# Tuning a helical minibinder against the glycine cleavage system H protein

The target, glycine cleavage system H protein from Comamonadaceae: MIRYTAEHFWVRLEEGGTAVAGITRHAQDTLGDIVVVDVTASGRQAENTVIGVVESVKTASDLHMPLDAEITEVNAALADNPALVNEDPMGAGWMLRLAHVDEARFATLLDEAAYDAFTGA

The starting minibinder, 73 residues long: NLEEEEEYEEPLQVLRVELYILFKMLASGGLSEEGVREVRSEARRLKAELIATRARLKAARAARAAATGEPRQ

Folding the sequences together gives this model.
Amino acid sequence: MIRYTAEHFWVRLEEGGTAVAGITRHAQDTLGDIVVVDVTASGRQAENTVIGVVESVKTASDLHMPLDAEITEVNAALADNPALVNEDPMGAGWMLRLAHVDEARFATLLDEAAYDAFTGA
Amino acid sequence: NLEEEEEYEEPLQVLRVELYILFKMLASGGLSEEGVREVRSEARRLKAELIATRARLKAARAARAAATGEPRQ
């Protein structure tokens, strides 16, 4: 099950309160060609905490923690191939693995229809 | 000060463009194994320089904000 935030993260909930997260196709379209993904935070982080930055050829944008959770892994492939975020943002371009996700809070995030309406798609 | 902030803004943009070019070279499939290693090594150096330059810009902005909004203690 995939949900979305107003800060343009997708979150895929997995078993045992784990999840995978990254930025949406809308977000990567807006940013342009990505050259750096720099996640500076690790471990337990509160929702909306600035956890890193993404750099594109035209701008930089803060990455905001999508949910209260523990960051357990950052996608190492993005160090040498940040274009994966442009090419496959919800697959190979994933950014974070999360643990201890509150399923009730996850259920209140935007579903696909609500996110599409939010971005005007 | 404003001049110091401008000193860092242009290098940041140059670094972003240089990194983009290097990643396009890697994606082209035209590099030898040694060429790939060399371009990846350079991209990592430029990334480190970009991170350091942003930190300096952040510090310069903080110093300017303190100077314009403060002088009381």

The target site combined exposed valines (Val35, Val36 and Val57) with acidic residues, including Asp33, Glu55 and Asp80. The binder lay against it with two helices, the first presenting Gln13, Arg16, Leu19, Tyr20 and Phe23, and the second Arg40, Lys47, Leu50 and Arg54.

Each variant was made from, and compared with, the working design, meaning the best binder up to that point. All structures and binding effects were computed rather than measured, and may be mistaken.

## 1. p.Arg16Tyr + p.Lys47His

Binder Arg16 had formed a salt bridge with target Glu55 and rested against Ser56, Val57 and Thr59, while Lys47 touched target Val36. The pair of mutations was predicted to be severely damaging. No reliable binding arrangement emerged, possibly because both removed positive charge facing an acidic surface.

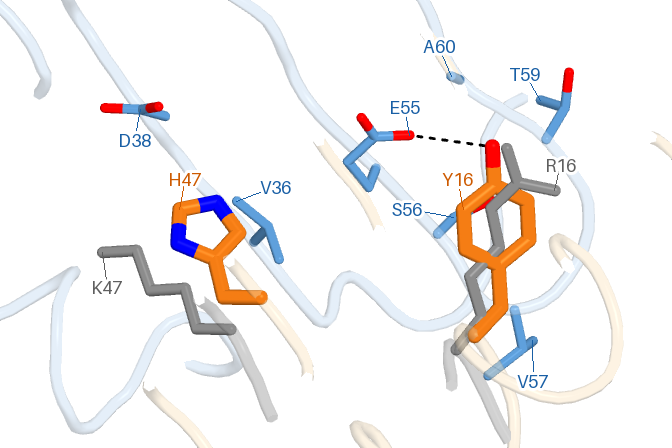
Binder p.Arg16Tyr + p.Lys47His near target Val36, Glu55 and Val57, with old side chains gray, new ones orange and target residues blue. Each close-up shows one of several predicted models, with close polar atoms joined by dashes; the description keeps to bonds found in a majority of the models.

## 2. p.Arg44Asn + p.Arg54Val

On the binder's second helix, Arg44 had no consistent partner, whereas Arg54 made a salt bridge with target Glu55. This variant came out far behind in the prediction and could not be placed with confidence. Losing that bridge was a plausible cause, though Arg44 may also have mattered.

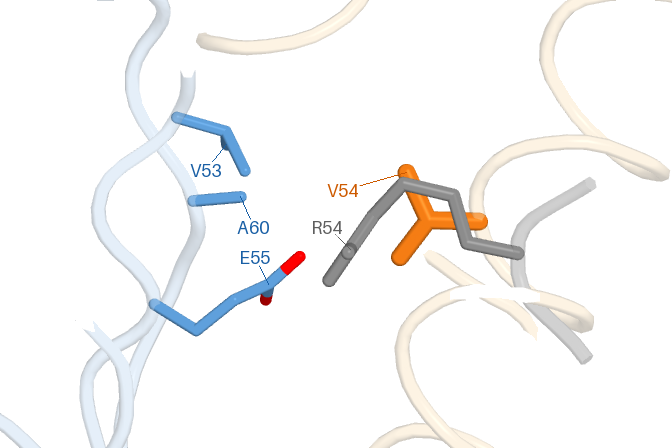
Binder p.Arg54Val beside target Val53, Glu55 and Ala60.

## 3. p.Leu19Tyr

Leu19, on the binder's first helix, had nestled against target Val35. Tyrosine there was predicted to be highly damaging, leaving the binder's position uncertain. Its large, rigid ring may not have fitted the space that leucine occupied.

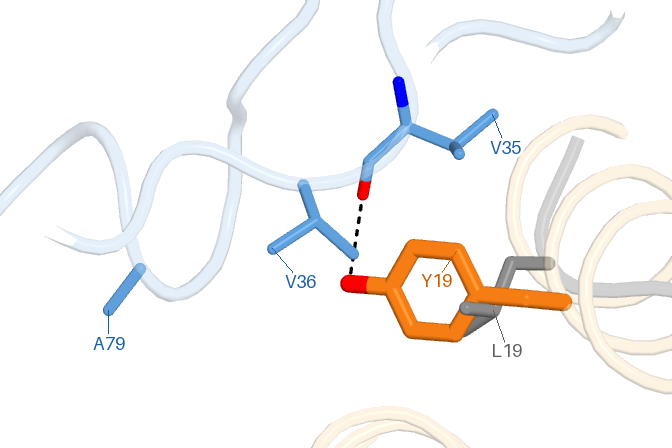
Binder p.Leu19Tyr with target Val35, Val36 and Ala79.

## 4. p.Tyr20Ile + p.Leu50Val

Binder Tyr20 had covered target Asp33, Val35 and Val57, and Leu50 leaned on target Glu55. Together the mutations came out behind in the prediction, without a dependable model of the complex. Both new side chains were smaller and branched near the backbone, which may have cost surface coverage and helix stability.

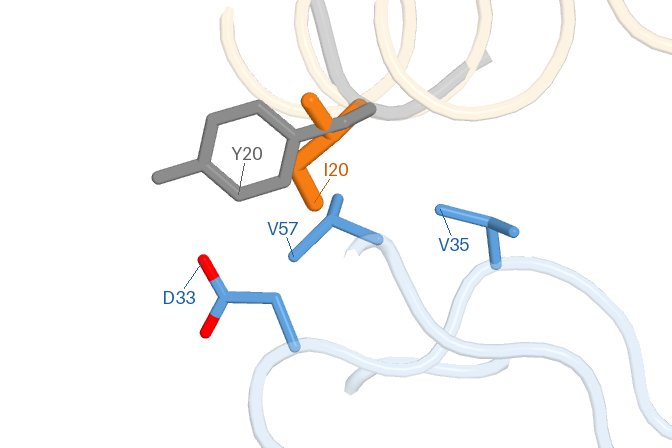
Binder p.Tyr20Ile among target Asp33, Val35 and Val57.

## 5. p.Arg16Tyr + p.Arg40His

This variant replaced binder Arg16, the partner of target Glu55, along with Arg40, which lay against target Asp80. The prediction put it far behind the working design and offered no trustworthy placement. As in variant 1, stripping positive charge from an acidic site was a likely problem.

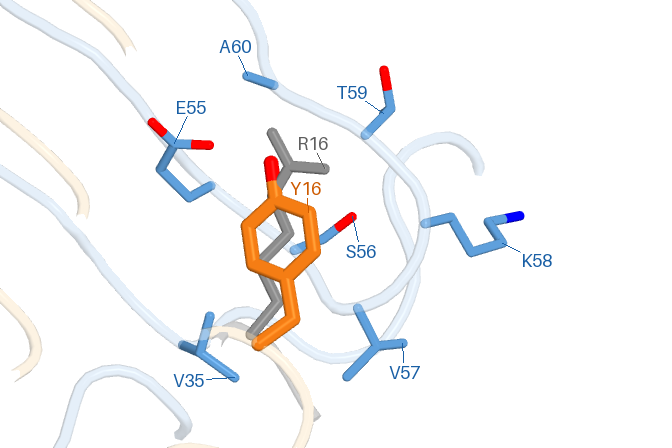
Binder p.Arg16Tyr near target Glu55, Ser56, Val57 and Thr59.

## 6. p.Phe23Ile + p.Leu50Glu

The ring of binder Phe23 had sat against target Val35, Asp80 and Pro82, while Leu50 adjoined target Glu55. The combination was predicted to be very damaging, and its contacts could not be established. Glutamate may have repelled target Glu55, or isoleucine may have been a poor substitute for the ring.

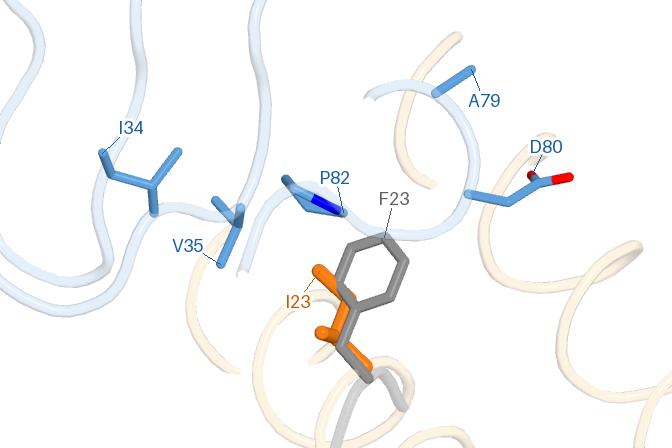
Binder p.Phe23Ile, laid onto the working design's pose, near target Val35, Asp80 and Pro82.

## 7. p.Arg16Val + p.Arg54Asn

Both of these binder arginines had formed salt bridges with target Glu55. Their replacement came out behind in the prediction. Val16 touched only target Val57, Asn54 hydrogen-bonded to target Glu55, and binder Gln13 lost its hydrogen bond to the target Val57 backbone. A new salt bridge from binder Lys58 to target Asp62 apparently could not compensate.

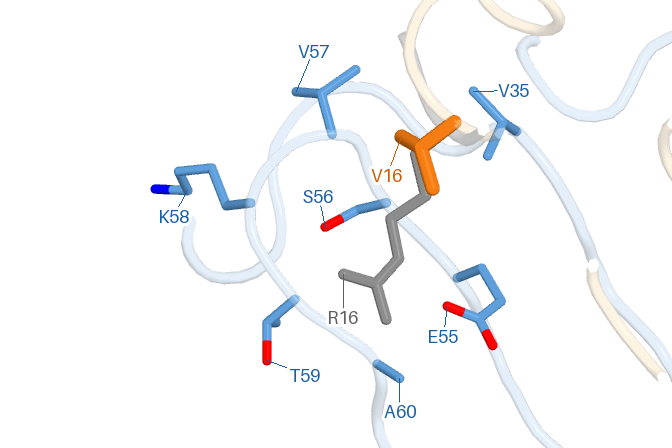
Binder p.Arg16Val with target Val35, Glu55 and Val57.

## 8. p.Arg54Leu

Here binder Arg54, bridged to target Glu55, was changed alone. The mutation was predicted to be damaging. Leucine found nonpolar contacts with target Val53 and Ala60, and binder Lys58 again reached target Asp62, so the original charge pair seemed worth more than these gains.

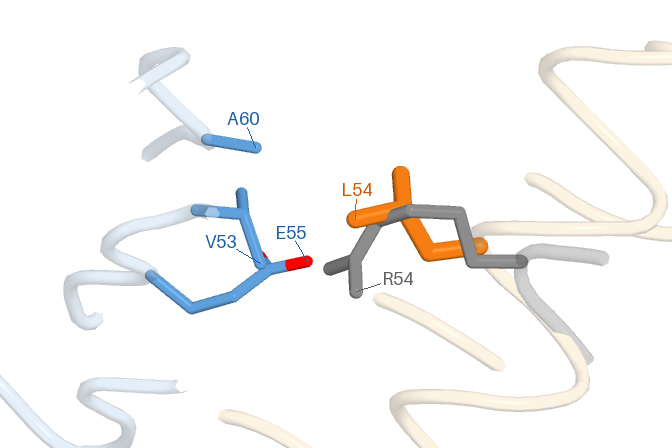
Binder p.Arg54Leu beside target Val53, Glu55 and Ala60.

## 9. p.Leu19Phe

Phenylalanine took the place of binder Leu19 against target Val35. It came out far behind in the prediction, with no convincing bound arrangement. Since tyrosine had fared similarly, the likely obstacle was the bulk of the ring rather than tyrosine's hydroxyl.

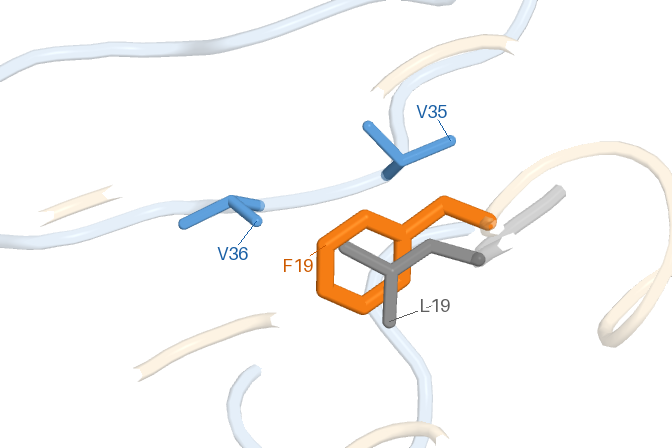
Binder p.Leu19Phe next to target Val35 and Val36.

## 10. p.Phe23Tyr + p.Lys58Arg

The working design was still the starting sequence, in which Phe23 touched target Val35, Asp80 and Pro82, and binder Lys58 had no lasting contact. This variant came out ahead in the prediction and became the working design.

Arg58 formed a salt bridge with target Asp62, while Tyr23 kept target Val35 and Pro82. Binder Lys47 gained a hydrogen bond to the target Ala79 backbone, and Leu50 met target Val36. Arginine's longer reach may have helped, although neither mutation was tested alone.

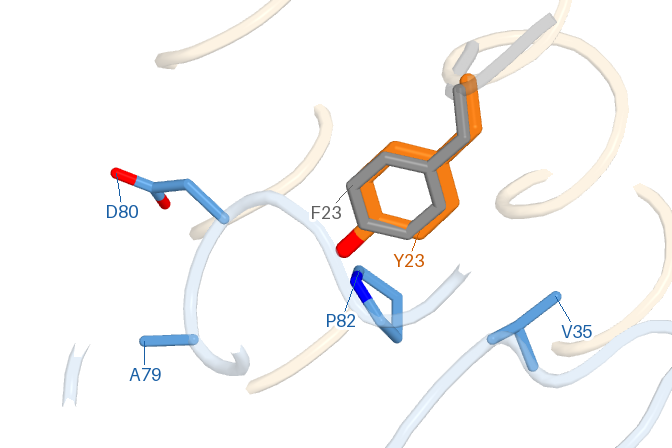
Binder p.Phe23Tyr near target Val35, Asp80 and Pro82.

## 11. p.Lys47Leu + p.Ile51Lys

Binder Lys47 had touched target Val36 and bonded to the Ala79 backbone, while Ile51 rested on target Asp38. The prediction rated this pair as severely damaging. Lys51 gained a salt bridge with target Asp38, but Leu47 kept only the valine contact. Among other shifts, a bridge that binder Arg44 had by then formed with target Asp80 disappeared. Charge at position 51 apparently could not replace charge at 47.

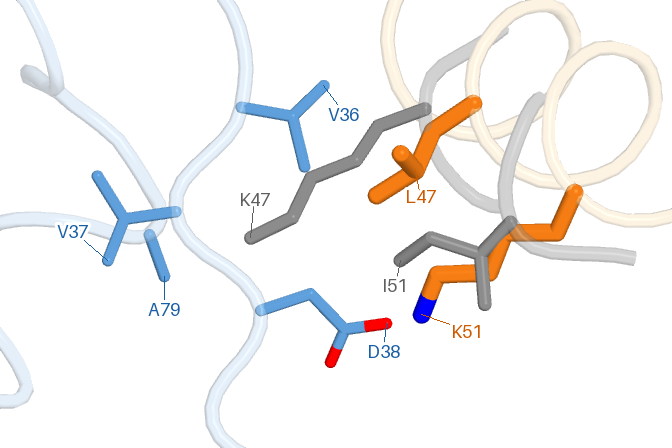
Binder p.Lys47Leu + p.Ile51Lys with target Val36, Asp38 and Ala79.

## 12. p.Lys47Arg

Binder Lys47, with its contacts to target Val36 and Ala79, became arginine. This was predicted to be advantageous and was carried forward. Arg47 hydrogen-bonded to the backbone of target Val37 and lay against Ala79. With the charge unchanged, the benefit probably came from the reach and hydrogen-bonding geometry of the guanidinium group.

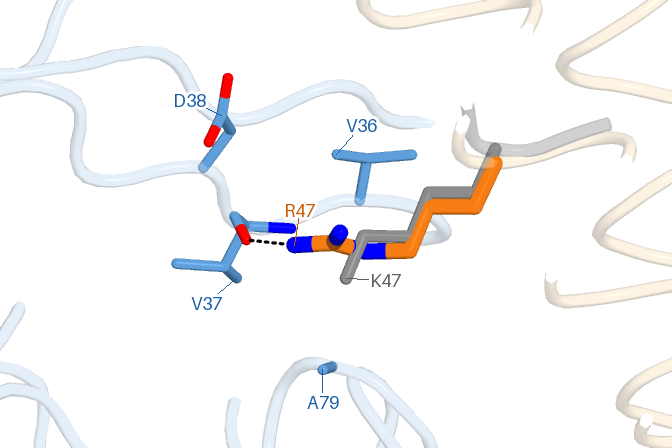
Binder p.Lys47Arg alongside target Val36, Val37 and Ala79.

## 13. p.Glu4Ile + p.Tyr23Phe

Binder Glu4 had no regular contact with the target, and Tyr23 touched target Val35 and Pro82. The pair came out ahead in the prediction, giving a new working design. Phe23 kept the same partners, Ile4 remained unengaged, and binder Arg47 added contact with target Val36. These small changes did not clearly explain the gain, which could have come from either mutation.

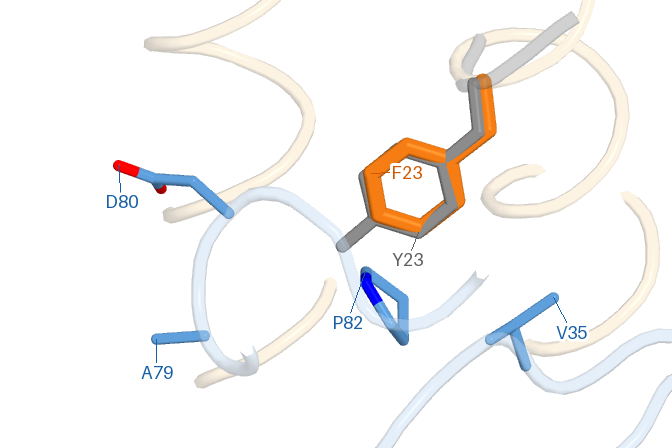
Binder p.Tyr23Phe near target Val35, Asp80 and Pro82.

## 14. p.Arg44Ile + p.Arg47Glu

Binder Arg44 had paired with target Asp80, while Arg47 engaged target Val36, Val37 and Ala79. The variant fell far behind in the prediction, and its binding geometry was unresolved. Removing one positive charge and reversing another probably left the helix mismatched with target Asp38 and Asp80.

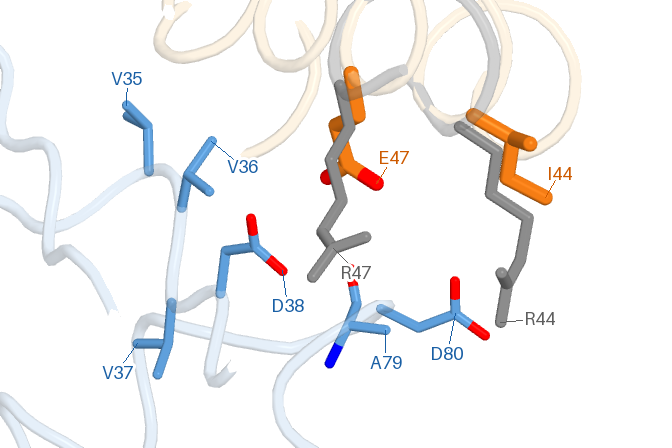
Binder p.Arg44Ile + p.Arg47Glu, laid onto the working design's pose, near target Val37, Asp38 and Asp80.

## 15. p.Arg16Tyr

Binder Arg16 now bridged to target Glu55, bonded to the Ser56 backbone and touched Val35 and Thr59. Tyrosine alone was predicted to be damaging. It hydrogen-bonded to the backbones of target Asp33 and Val57 and lay against Val35, Ser56 and Val57, but binder Gln13 and Tyr20 lost their hold on target Val57. The new bonds seemingly did not repay those losses and the missing salt bridge.

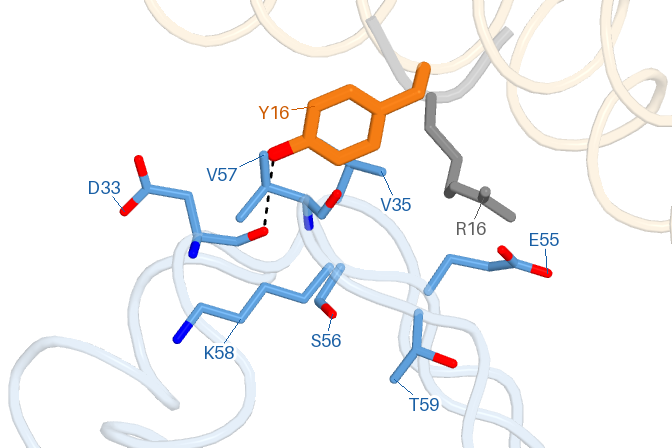
Binder p.Arg16Tyr among target Asp33, Val35, Glu55 and Val57.

## 16. p.Phe23Trp

Binder Phe23, resting on target Val35 and Pro82, was enlarged to tryptophan. The change was predicted to be tolerated, finishing about level, and the working design kept phenylalanine. Trp23 retained both partners, touched target Asp80 and hydrogen-bonded to the Val35 backbone. The position appeared to have room for a larger ring, though the extra contacts brought no clear benefit.

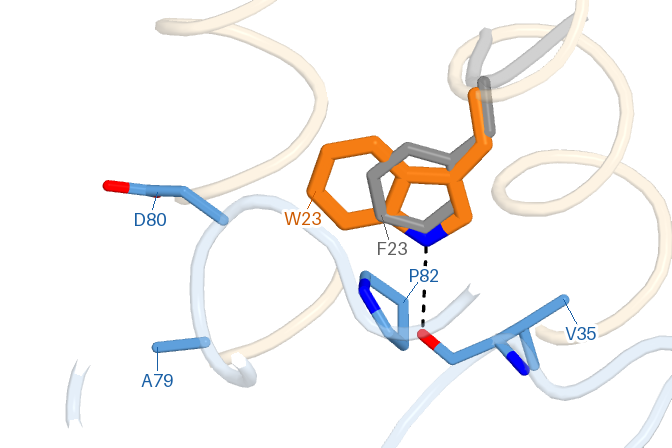
Binder p.Phe23Trp with target Val35, Asp80 and Pro82.

## 17. p.Phe23Val + p.Arg47Trp

Binder Phe23 had covered target Val35 and Pro82, and Arg47 had bonded to the target Val37 backbone. The prediction placed this variant far behind, with no secure position on the target. Valine may have left a gap, while tryptophan brought bulk without positive charge, but their effects could not be separated.

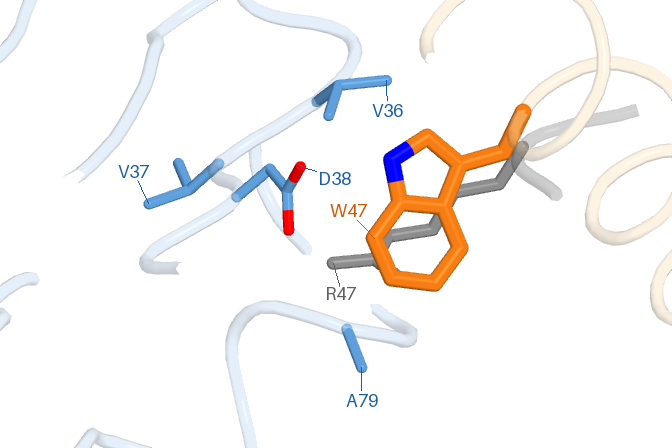
Binder p.Arg47Trp near target Val36, Val37, Asp38 and Ala79.

## 18. p.Arg47Tyr

Binder Arg47 had lain against target Val36 and Ala79 while bonding to the Val37 backbone. Tyrosine was predicted to be highly damaging. It nevertheless reproduced those contacts, and elsewhere only binder Ile51 parted from target Val36, so the contacts explained little. Losing positive charge near target Asp38 and Asp80 was a plausible reason.

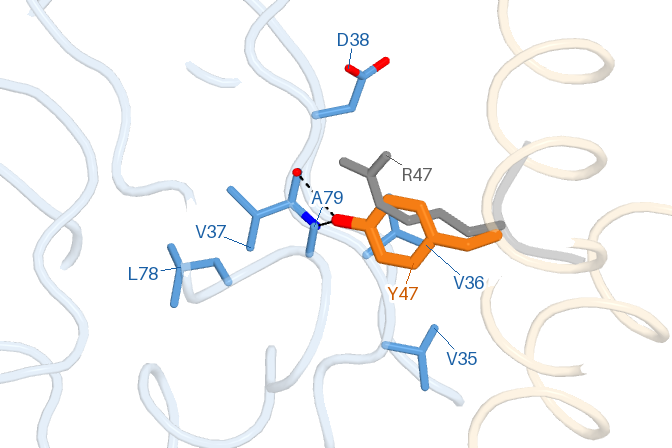
Binder p.Arg47Tyr beside target Val36, Val37, Asp38 and Ala79.

## The final design

The best design was variant 13: NLEIEEEYEEPLQVLRVELYILFKMLASGGLSEEGVREVRSEARRLRAELIATRARLRAARAARAAATGEPRQ

It carried p.Glu4Ile + p.Lys47Arg + p.Lys58Arg, with position 23 back at phenylalanine. It came out far ahead of the start in the prediction, and its interface was modelled with confidence.

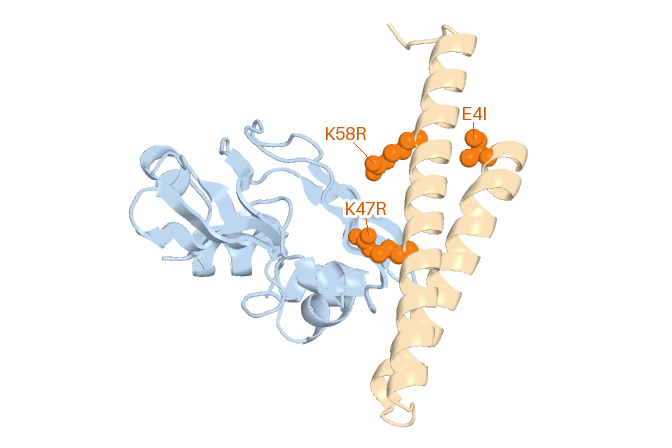
The final complex, with the target pale blue, the binder pale orange and side chains that differ from the start as orange spheres.

## What this target wants from a binder

The predictions favored arginines facing the target's acids: binder Arg16 and Arg54 at target Glu55, Arg44 at target Asp80, and Arg58 at target Asp62. Single mutations supported positions 16 and 54, whereas 44 and 58 changed only in pairs. At binder position 47, arginine bonded to the target backbone and was preferred to both lysine and tyrosine.

Around target Val35, the predictions favored leucine at binder position 19 and an aromatic ring at 23, where phenylalanine and tryptophan fared alike. Binder Gln13 and Tyr20 held target Val57, while Leu50 and Ile51 covered target Val36, though none of these was tested alone.

The changes to avoid, as modelled, were aromatic rings at binder positions 16, 19 and 47, and the loss of interface arginines. Variants that put glutamate near the target's acids also fared badly. Extra contacts did not ensure better predicted binding, especially when they came at the cost of a well-placed positive charge.